# Minibinder mutations at the arginine loop of a CBM-cenC domain-containing protein

An arginine flanked by glycines, in a loop that continues into two prolines, marks the binding site on this CBM-cenC domain-containing protein from Didymellaceae. A neighbouring strand and a short helix also contribute. The binder is a 65-residue minibinder.

Target sequence: MKFSCTLALLGATTVIAAPSTLRRQSGTTNVVENGSFEDGATGWTLDGGAQVLSNDESNHWNFKAPEGTHFGLLTWSNQNATTSTLSTPVGGLTVTGHTLSYDWSYLVSSTGRGPPNVQCTLKTTLYSGFTVQSWTRRASAGGKGHVSETFDANTSGGTVAINFECTGDAGTAVVNAGVAIDNVEYTGTVA

Starting binder sequence: MEIDVTEAEFDALAAYAEENGGYYMYIADPDGDIYYRINFYDPDEDTYDPVKVYVPGSPTRRRRR

Predicted starting complex, target first:
Amino acid sequence: MKFSCTLALLGATTVIAAPSTLRRQSGTTNVVENGSFEDGATGWTLDGGAQVLSNDESNHWNFKAPEGTHFGLLTWSNQNATTSTLSTPVGGLTVTGHTLSYDWSYLVSSTGRGPPNVQCTLKTTLYSGFTVQSWTRRASAGGKGHVSETFDANTSGGTVAINFECTGDAGTAVVNAGVAIDNVEYTGTVA
Amino acid sequence: MEIDVTEAEFDALAAYAEENGGYYMYIADPDGDIYYRINFYDPDEDTYDPVKVYVPGSPTRRRRR
Repeated sequence: MKFSCTLALLGATTVIAAPSTLRRQSGTTNVVENGSFEDGATGWTLDGGAQVLSNDESNHWNFKAPEGTHFGLLTWSNQNATTSTLSTPVGGLTVTGHTLSYDWSYLVSSTGRGPPNVQCTLKTTLYSGFTVQSWTRRASAGGKGHVSETFDANTSGGTVAINFECTGDAGTAVVNAGVAIDNVEYTGTVA
Repeated sequence: MEIDVTEAEFDALAAYAEENGGYYMYIADPDGDIYYRINFYDPDEDTYDPVKVYVPGSPTRRRRR
């Protein structure tokens, strides 16, 4: 890993040492400007059932932002079978040492008795054929967690696309699955 | 409001709700809780009054209360 960069002086609330202590080791820079969604959908492309919501807006799953007031939302319903994608471009980095991170919360509701026979996949790609992270969960179980993946992209960037899609046979049940996304960061060394 | 019920009690509550314009939903939430939400219809307000219902054989509640 290389030296830090000047733009990584977020700890400036501390006493920032002279240039010698600020010699930029290969520092990492977050190239997702609106990863907290606090600027609404700015910088994000929303496809399918994807939304950016505030805590003042109701949603079927009653999600709230874990911090701040806004979050990304990926939805799926078996009534329209629409997938959802949140995507944002990233770039200007060296080709190795990339880290993608974000928080997620997953909730499924279904009409009728018992768990629906549906499973849902949350998948993050950087470019065609490059999956950074993926999980598949049965609709019988919710969950929450944190993605943090470090990898070599072999390119200076791409499009971070977080996709949510479910499959299965819900019978006559109406299934609504949702994933709240927040605190998206994509870091690497500036090229 | 949340309650713990037997399978038979759930069946009775769900049937009552559906016979009176309400409905219920299976919920699997982010904390790993699995429960039903029964939405009882309130004809005076034209709204639903939700009750969270735990039935035996579900995974443990997110927090025991």

All structures and binding outcomes here are computed predictions, and none comes from an experiment. Each mutant is compared with the baseline, the best design up to that point, which is initially the starting binder.

## 1. Aspartate 11 to tryptophan

Mutating aspartate 11 to tryptophan greatly diminishes predicted binding. In the baseline, Asp11 on the binder's first helix forms a salt bridge with target Arg113. The mutant has no reliable bound structure, plausibly because a bulky, neutral ring cannot supply the charge that pairs with the arginine. Asp11 stays.

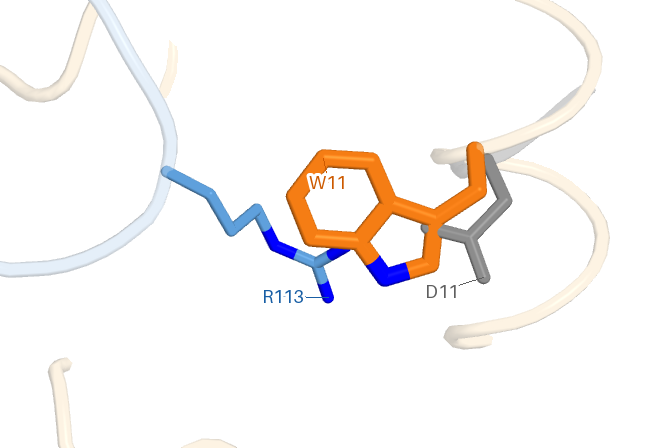
Aspartate 11 (gray) to tryptophan (orange) near target Arg113 (blue), with the mutant laid onto the baseline pose. In every panel, a dashed line is a polar contact in that particular model; only those that persist from model to model count as bonds in the text.

## 2. Tyrosine 26 to aspartate

Against the baseline, the tyrosine 26 to aspartate mutant loses heavily on predicted affinity. Tyr26, on the binder's second strand, shares a backbone hydrogen bond with target Ser110, lies against Ser110, Gly114, Pro115, Pro116 and Ser140, and hydrogen-bonds to the Ser140 backbone. With aspartate, the complex cannot be modelled with confidence. A short, charged side chain probably covers this proline-rich surface poorly, and the mutation is dropped.

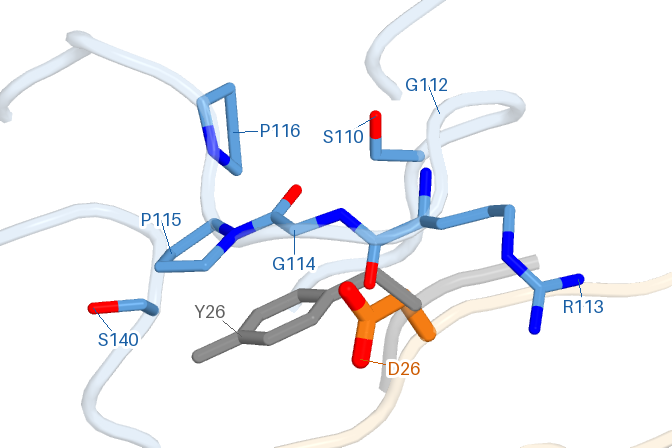
Tyrosine 26 to aspartate, with target Ser110, Gly112 to Pro116 and Ser140.

## 3. Phenylalanine 10 to leucine

Predicted binding is essentially unchanged when phenylalanine 10 becomes leucine. Either side chain rests against target Arg113 from the binder's first helix, suggesting that nonpolar contact suffices without a ring. Nearby, binder Tyr26 gains contact with Arg113, and binder Tyr36 shifts its hydrogen bond from the backbone of target Gly114 to that of Arg113. The baseline keeps Phe10.

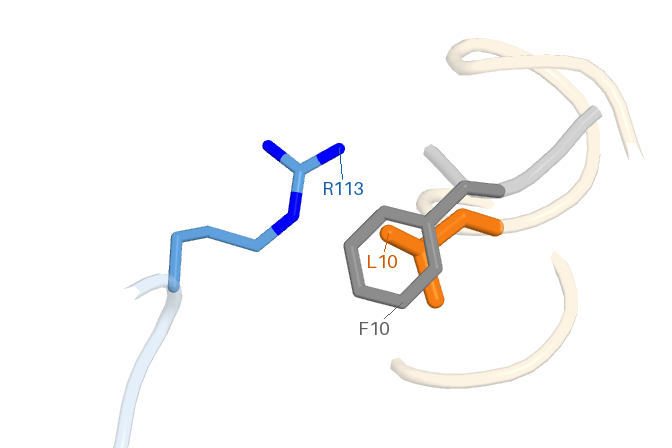
Phenylalanine 10 to leucine, beside target Arg113.

## 4. Isoleucine 27 to leucine

With isoleucine 27 changed to leucine, the mutant is expected to fall short of the baseline. On the binder's second strand, Ile27 touches target Leu107 and Ser109, whereas leucine reaches only Ser109. Moving the side-chain branch thus costs a hydrophobic contact, which may explain the loss, along with leucine's weaker preference for strands. Ile27 is retained.

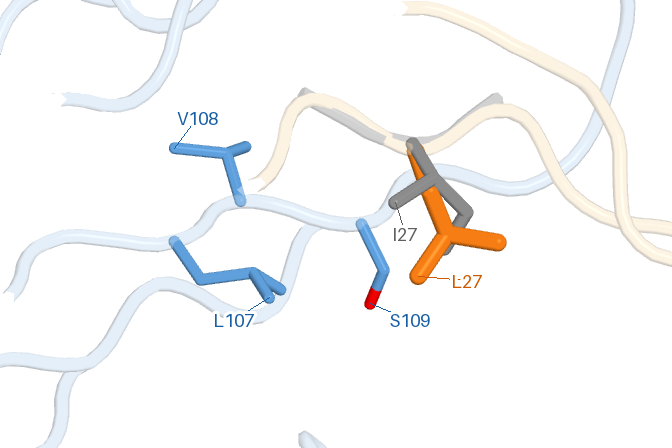
Isoleucine 27 to leucine, with target Leu107, Val108 and Ser109.

## 5. Isoleucine 34 to threonine

The isoleucine 34 to threonine mutant is predicted to bind about as well as the baseline. Both residues only graze target Ser140 from the binder's third strand, so a smaller, more polar side chain probably gives up little. Binder Tyr26 loses its packing against target Ser110 at no evident cost. The mutation is not adopted.

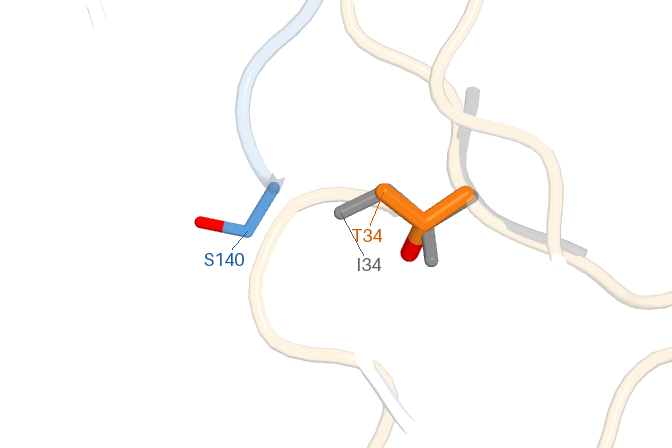
Isoleucine 34 to threonine, near target Ser140.

## 6. Tyrosine 24 to glutamine

Mutating tyrosine 24 to glutamine sharply reduces predicted binding. Tyr24, on the binder's second strand, lies against target Gly112 and Arg113, while the mutant finds no dependable placement on the target. A flat aromatic ring likely suits the exposed glycine backbone and the arginine better than a flexible amide does. Tyr24 stays.

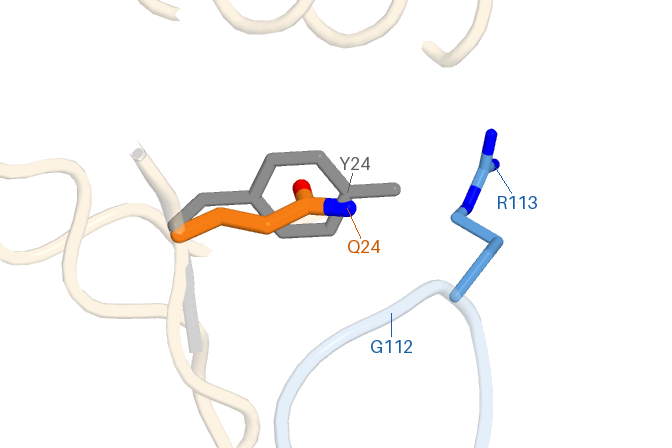
Tyrosine 24 to glutamine near target Gly112 and Arg113, with the mutant laid onto the baseline pose.

## 7. Tyrosine 24 to arginine

Against the baseline, the tyrosine 24 to arginine mutant loses badly on computed affinity. The ring that covers target Gly112 and Arg113 is again removed, and the bound structure is again uncertain. Repulsion from Arg113 could contribute, but neutral glutamine also fares poorly, so loss of the ring is the simpler explanation. The baseline stands.

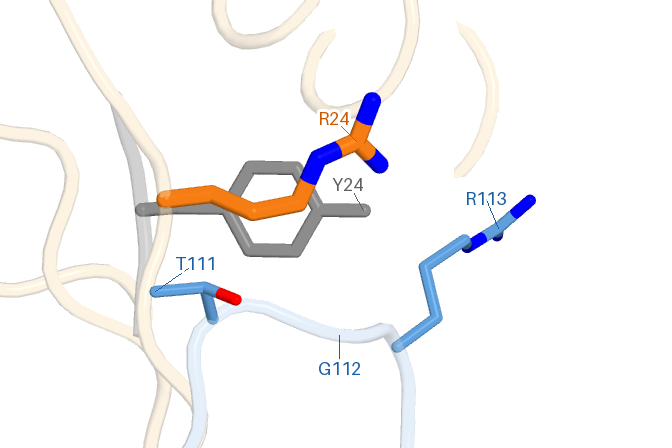
Tyrosine 24 to arginine, with target Thr111, Gly112 and Arg113.

## 8. Tyrosine 26 to tryptophan

Predicted binding improves when tyrosine 26 becomes tryptophan. The new residue keeps the backbone hydrogen bond with target Ser110 and the contacts with Gly114, Pro115, Pro116 and Ser140. It gives up packing on Ser110 and the hydrogen bond to Ser140, but reaches Arg113 and Ala139. Binder Tyr24 gains a hydrogen bond to Arg113, and binder Tyr36 switches its own from the Gly114 backbone to that of Arg113.

Taken with the aspartate result, this suggests that the prolines favor a broad aromatic face. Trp26 enters the baseline.

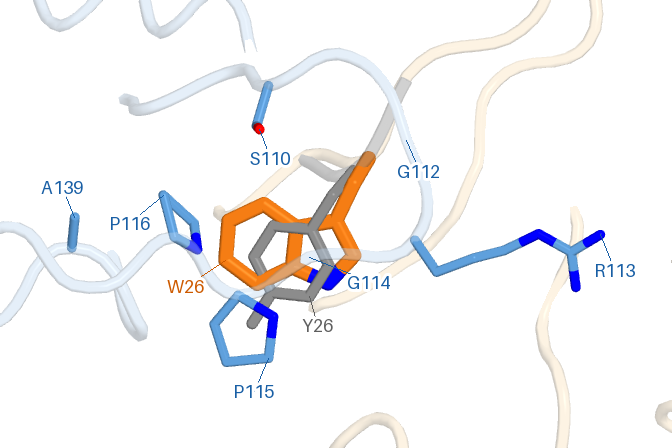
Tyrosine 26 to tryptophan, with target Ser110, Gly112 to Pro116 and Ala139.

## 9. Methionine 25 to leucine

With methionine 25 changed to leucine, the mutant is expected to surpass the baseline. Met25, on the binder's second strand, merely brushes target His60, Ser109 and Ser110, whereas leucine settles against Ser109 and Thr111. The compact, less flexible side chain appears to fit more snugly where the target strand enters the loop. Leu25 is carried forward.

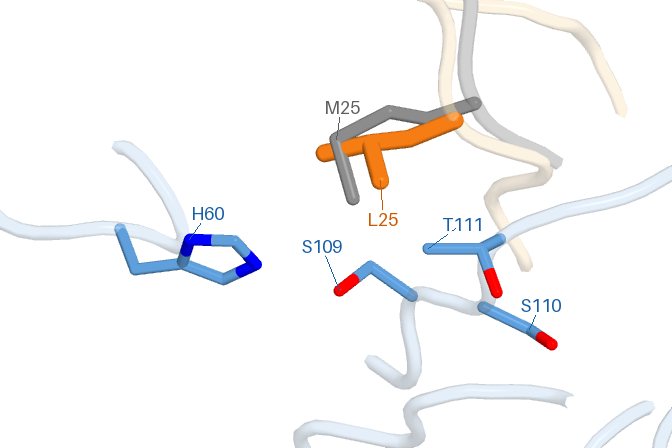
Methionine 25 to leucine, with target His60, Ser109, Ser110 and Thr111.

## 10. Proline 59 to aspartate

The proline 59 to aspartate mutant is predicted to be a stronger binder than the baseline. Pro59, in a loop near the binder's C-terminus, has no persistent contact with the target, but aspartate lies against target Gly114 and Pro115. Binder Arg61 gains a hydrogen bond to the target Ser140 backbone, and binder Tyr36 returns from the Arg113 backbone to that of Gly114. Binder Tyr24 loses contact with Gly112, as does Trp26 with Arg113.

Asp59 forms no salt bridge, so the gain may come from freeing the loop to approach the target. It joins the baseline.

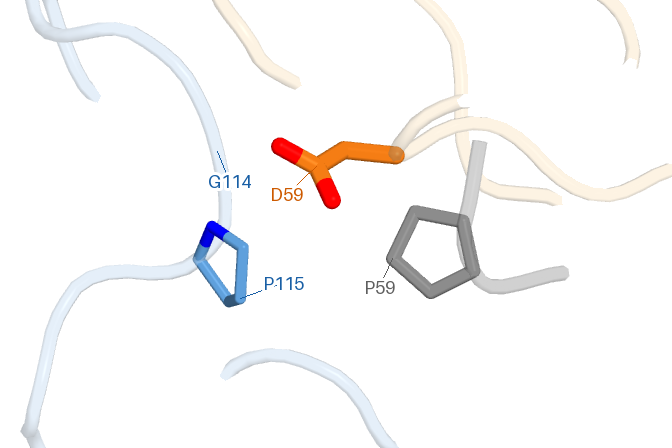
Proline 59 to aspartate near target Gly114 and Pro115, with the earlier binder laid onto the new pose.

## 11. Alanine 28 to glutamate

Mutating alanine 28 to glutamate diminishes predicted binding. Ala28, on the binder's second strand, shares a backbone hydrogen bond with target Val108 and touches Ser140. Glutamate keeps both, adds packing on Val108 and Gly142, and hydrogen-bonds to the backbone of Ser140, Ala141 and Gly142. Binder Trp26 and Pro30 also gain contact with target Val108 and Phe63, respectively.

However, binder Ile27 and Asp29 lose contact with target Leu107, and Asp29 loses its backbone hydrogen bond with Gly143. The larger side chain seems to make its contacts by displacing its neighbours. Ala28 stays.

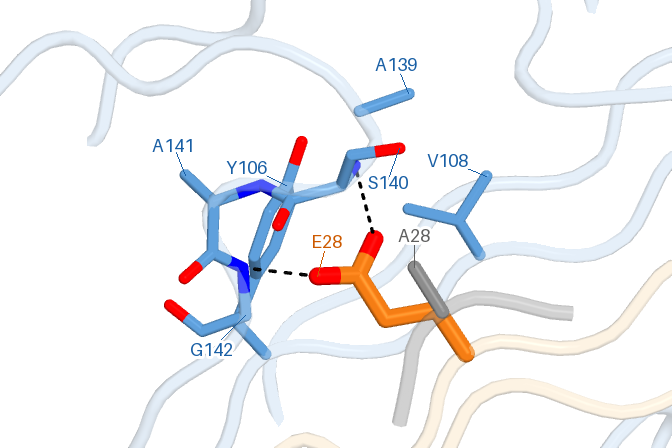
Alanine 28 to glutamate, with target Tyr106, Val108 and Ala139 to Gly142.

## 12. Tyrosine 36 to aspartate

Against the baseline, the tyrosine 36 to aspartate mutant loses by a wide margin on predicted affinity. From the binder's third strand, Tyr36 lies against target Arg113 and hydrogen-bonds to the Gly114 backbone. Aspartate makes no lasting contact and is probably too short, even though its charge complements arginine. Binder Arg61 also loses its bond to target Ser140, while binder Thr60 gains contact with Pro115. Tyr36 is retained.

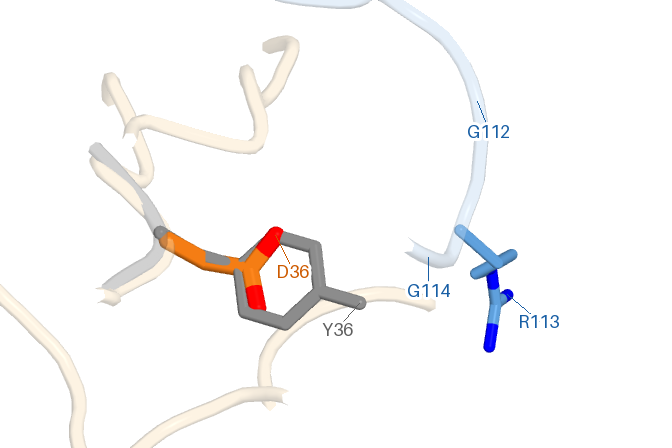
Tyrosine 36 to aspartate, with target Gly112, Arg113 and Gly114.

## 13. Alanine 28 to isoleucine

Predicted binding is severely impaired when alanine 28 becomes isoleucine. The backbone bond to target Val108 and the Ser140 contact persist, and the side chain adds packing on Val108 and Gly142. Yet binder Trp26 loses packing on target Ser110, Ile27 leaves Leu107, and Asp29 loses its backbone bond to Gly143.

Charged and nonpolar replacements disturb some of the same neighbours, which points to size as the problem. Isoleucine may fare worse because it branches near the backbone and lacks glutamate's compensating hydrogen bonds. The baseline keeps Ala28.

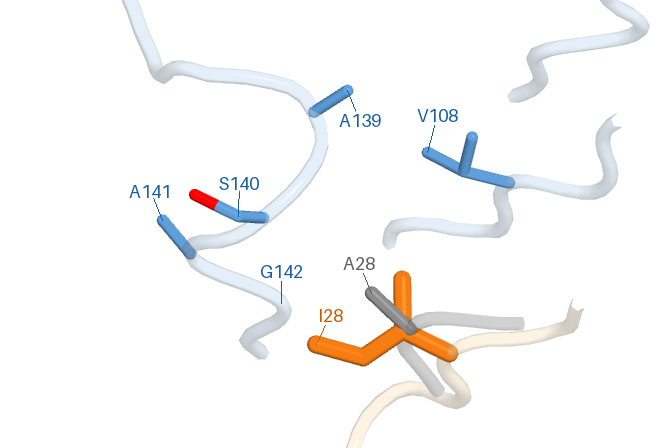
Alanine 28 to isoleucine, with target Val108 and Ala139 to Gly142.

## 14. Proline 30 to isoleucine

With proline 30 changed to isoleucine, the mutant is expected to roughly equal the baseline. In this binder loop, both residues touch target Ser105 and Leu107 and share a backbone hydrogen bond with Lys144. Isoleucine loses the packing on Lys144, while binder Trp26 gains contact with target Ala139. The proline ring appears dispensable, but without a gain Pro30 stays.

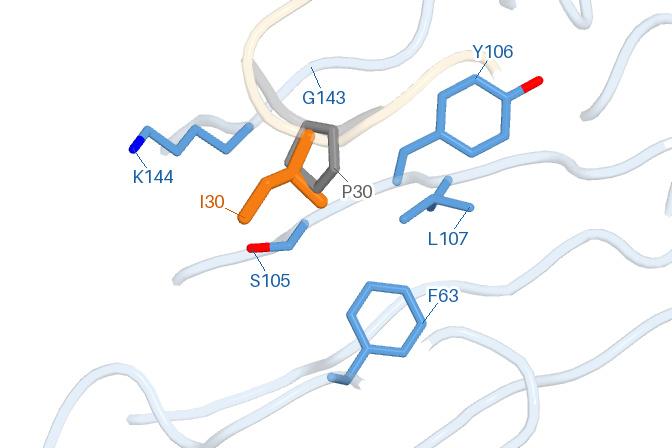
Proline 30 to isoleucine, with target Phe63, Ser105 to Leu107, Gly143 and Lys144.

## 15. Aspartate 59 to tryptophan

The aspartate 59 to tryptophan mutant is predicted to be about equivalent to the baseline. Both side chains lie against target Gly114 and Pro115, and binder Tyr36 moves its hydrogen bond from the Gly114 backbone to that of Arg113. A tie between such different residues suggests that the earlier gain owes more to removing proline, or simply reaching the target, than to negative charge. Asp59 is retained.

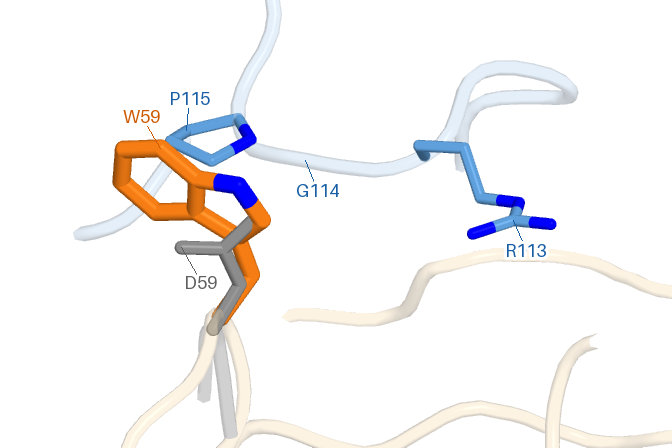
Aspartate 59 to tryptophan, with target Arg113, Gly114 and Pro115.

## What the target wants from a binder

The best design carries tyrosine 26 to tryptophan, methionine 25 to leucine and proline 59 to aspartate. It is predicted to bind far better than the starting binder, with a confidently modelled interface.

Final binder sequence: MEIDVTEAEFDALAAYAEENGGYYLWIADPDGDIYYRINFYDPDEDTYDPVKVYVPGSDTRRRRR

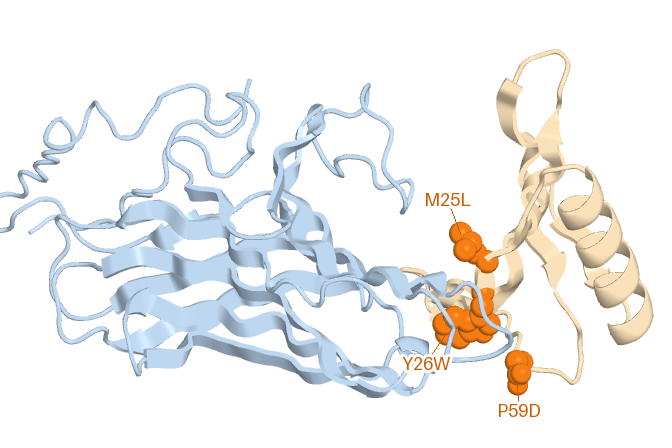
The final complex, with the target in pale blue, the binder in pale orange and side chains that differ from the start as orange spheres.

The predictions favor a binder strand that pairs with the target backbone at Val108 and Ser110. Along it, they favor leucine at binder position 25, tryptophan at 26 over the target's prolines, isoleucine at 27 against target Leu107, and a small residue at 28. The following binder loop adds backbone bonds to target Gly143 and Lys144, and a salt bridge from binder Asp31 to Lys144 that no mutant tests.

Around target Arg113, the predictions favor aspartate at binder position 11, phenylalanine or leucine at 10, and tyrosine at 36. They also favor tyrosine at 24 in the starting binder, although it is not among the final design's steady contacts. Binder position 59 accepts aspartate or tryptophan against target Gly114 and Pro115, and positions 30 and 34 tolerate the replacements tried.

The changes to avoid, on these predictions, are removing the Arg113 salt bridge, replacing the interface tyrosines with nonaromatic polar residues, and adding bulk at binder position 28, where new contacts appear to come at the expense of the surrounding strand's fit.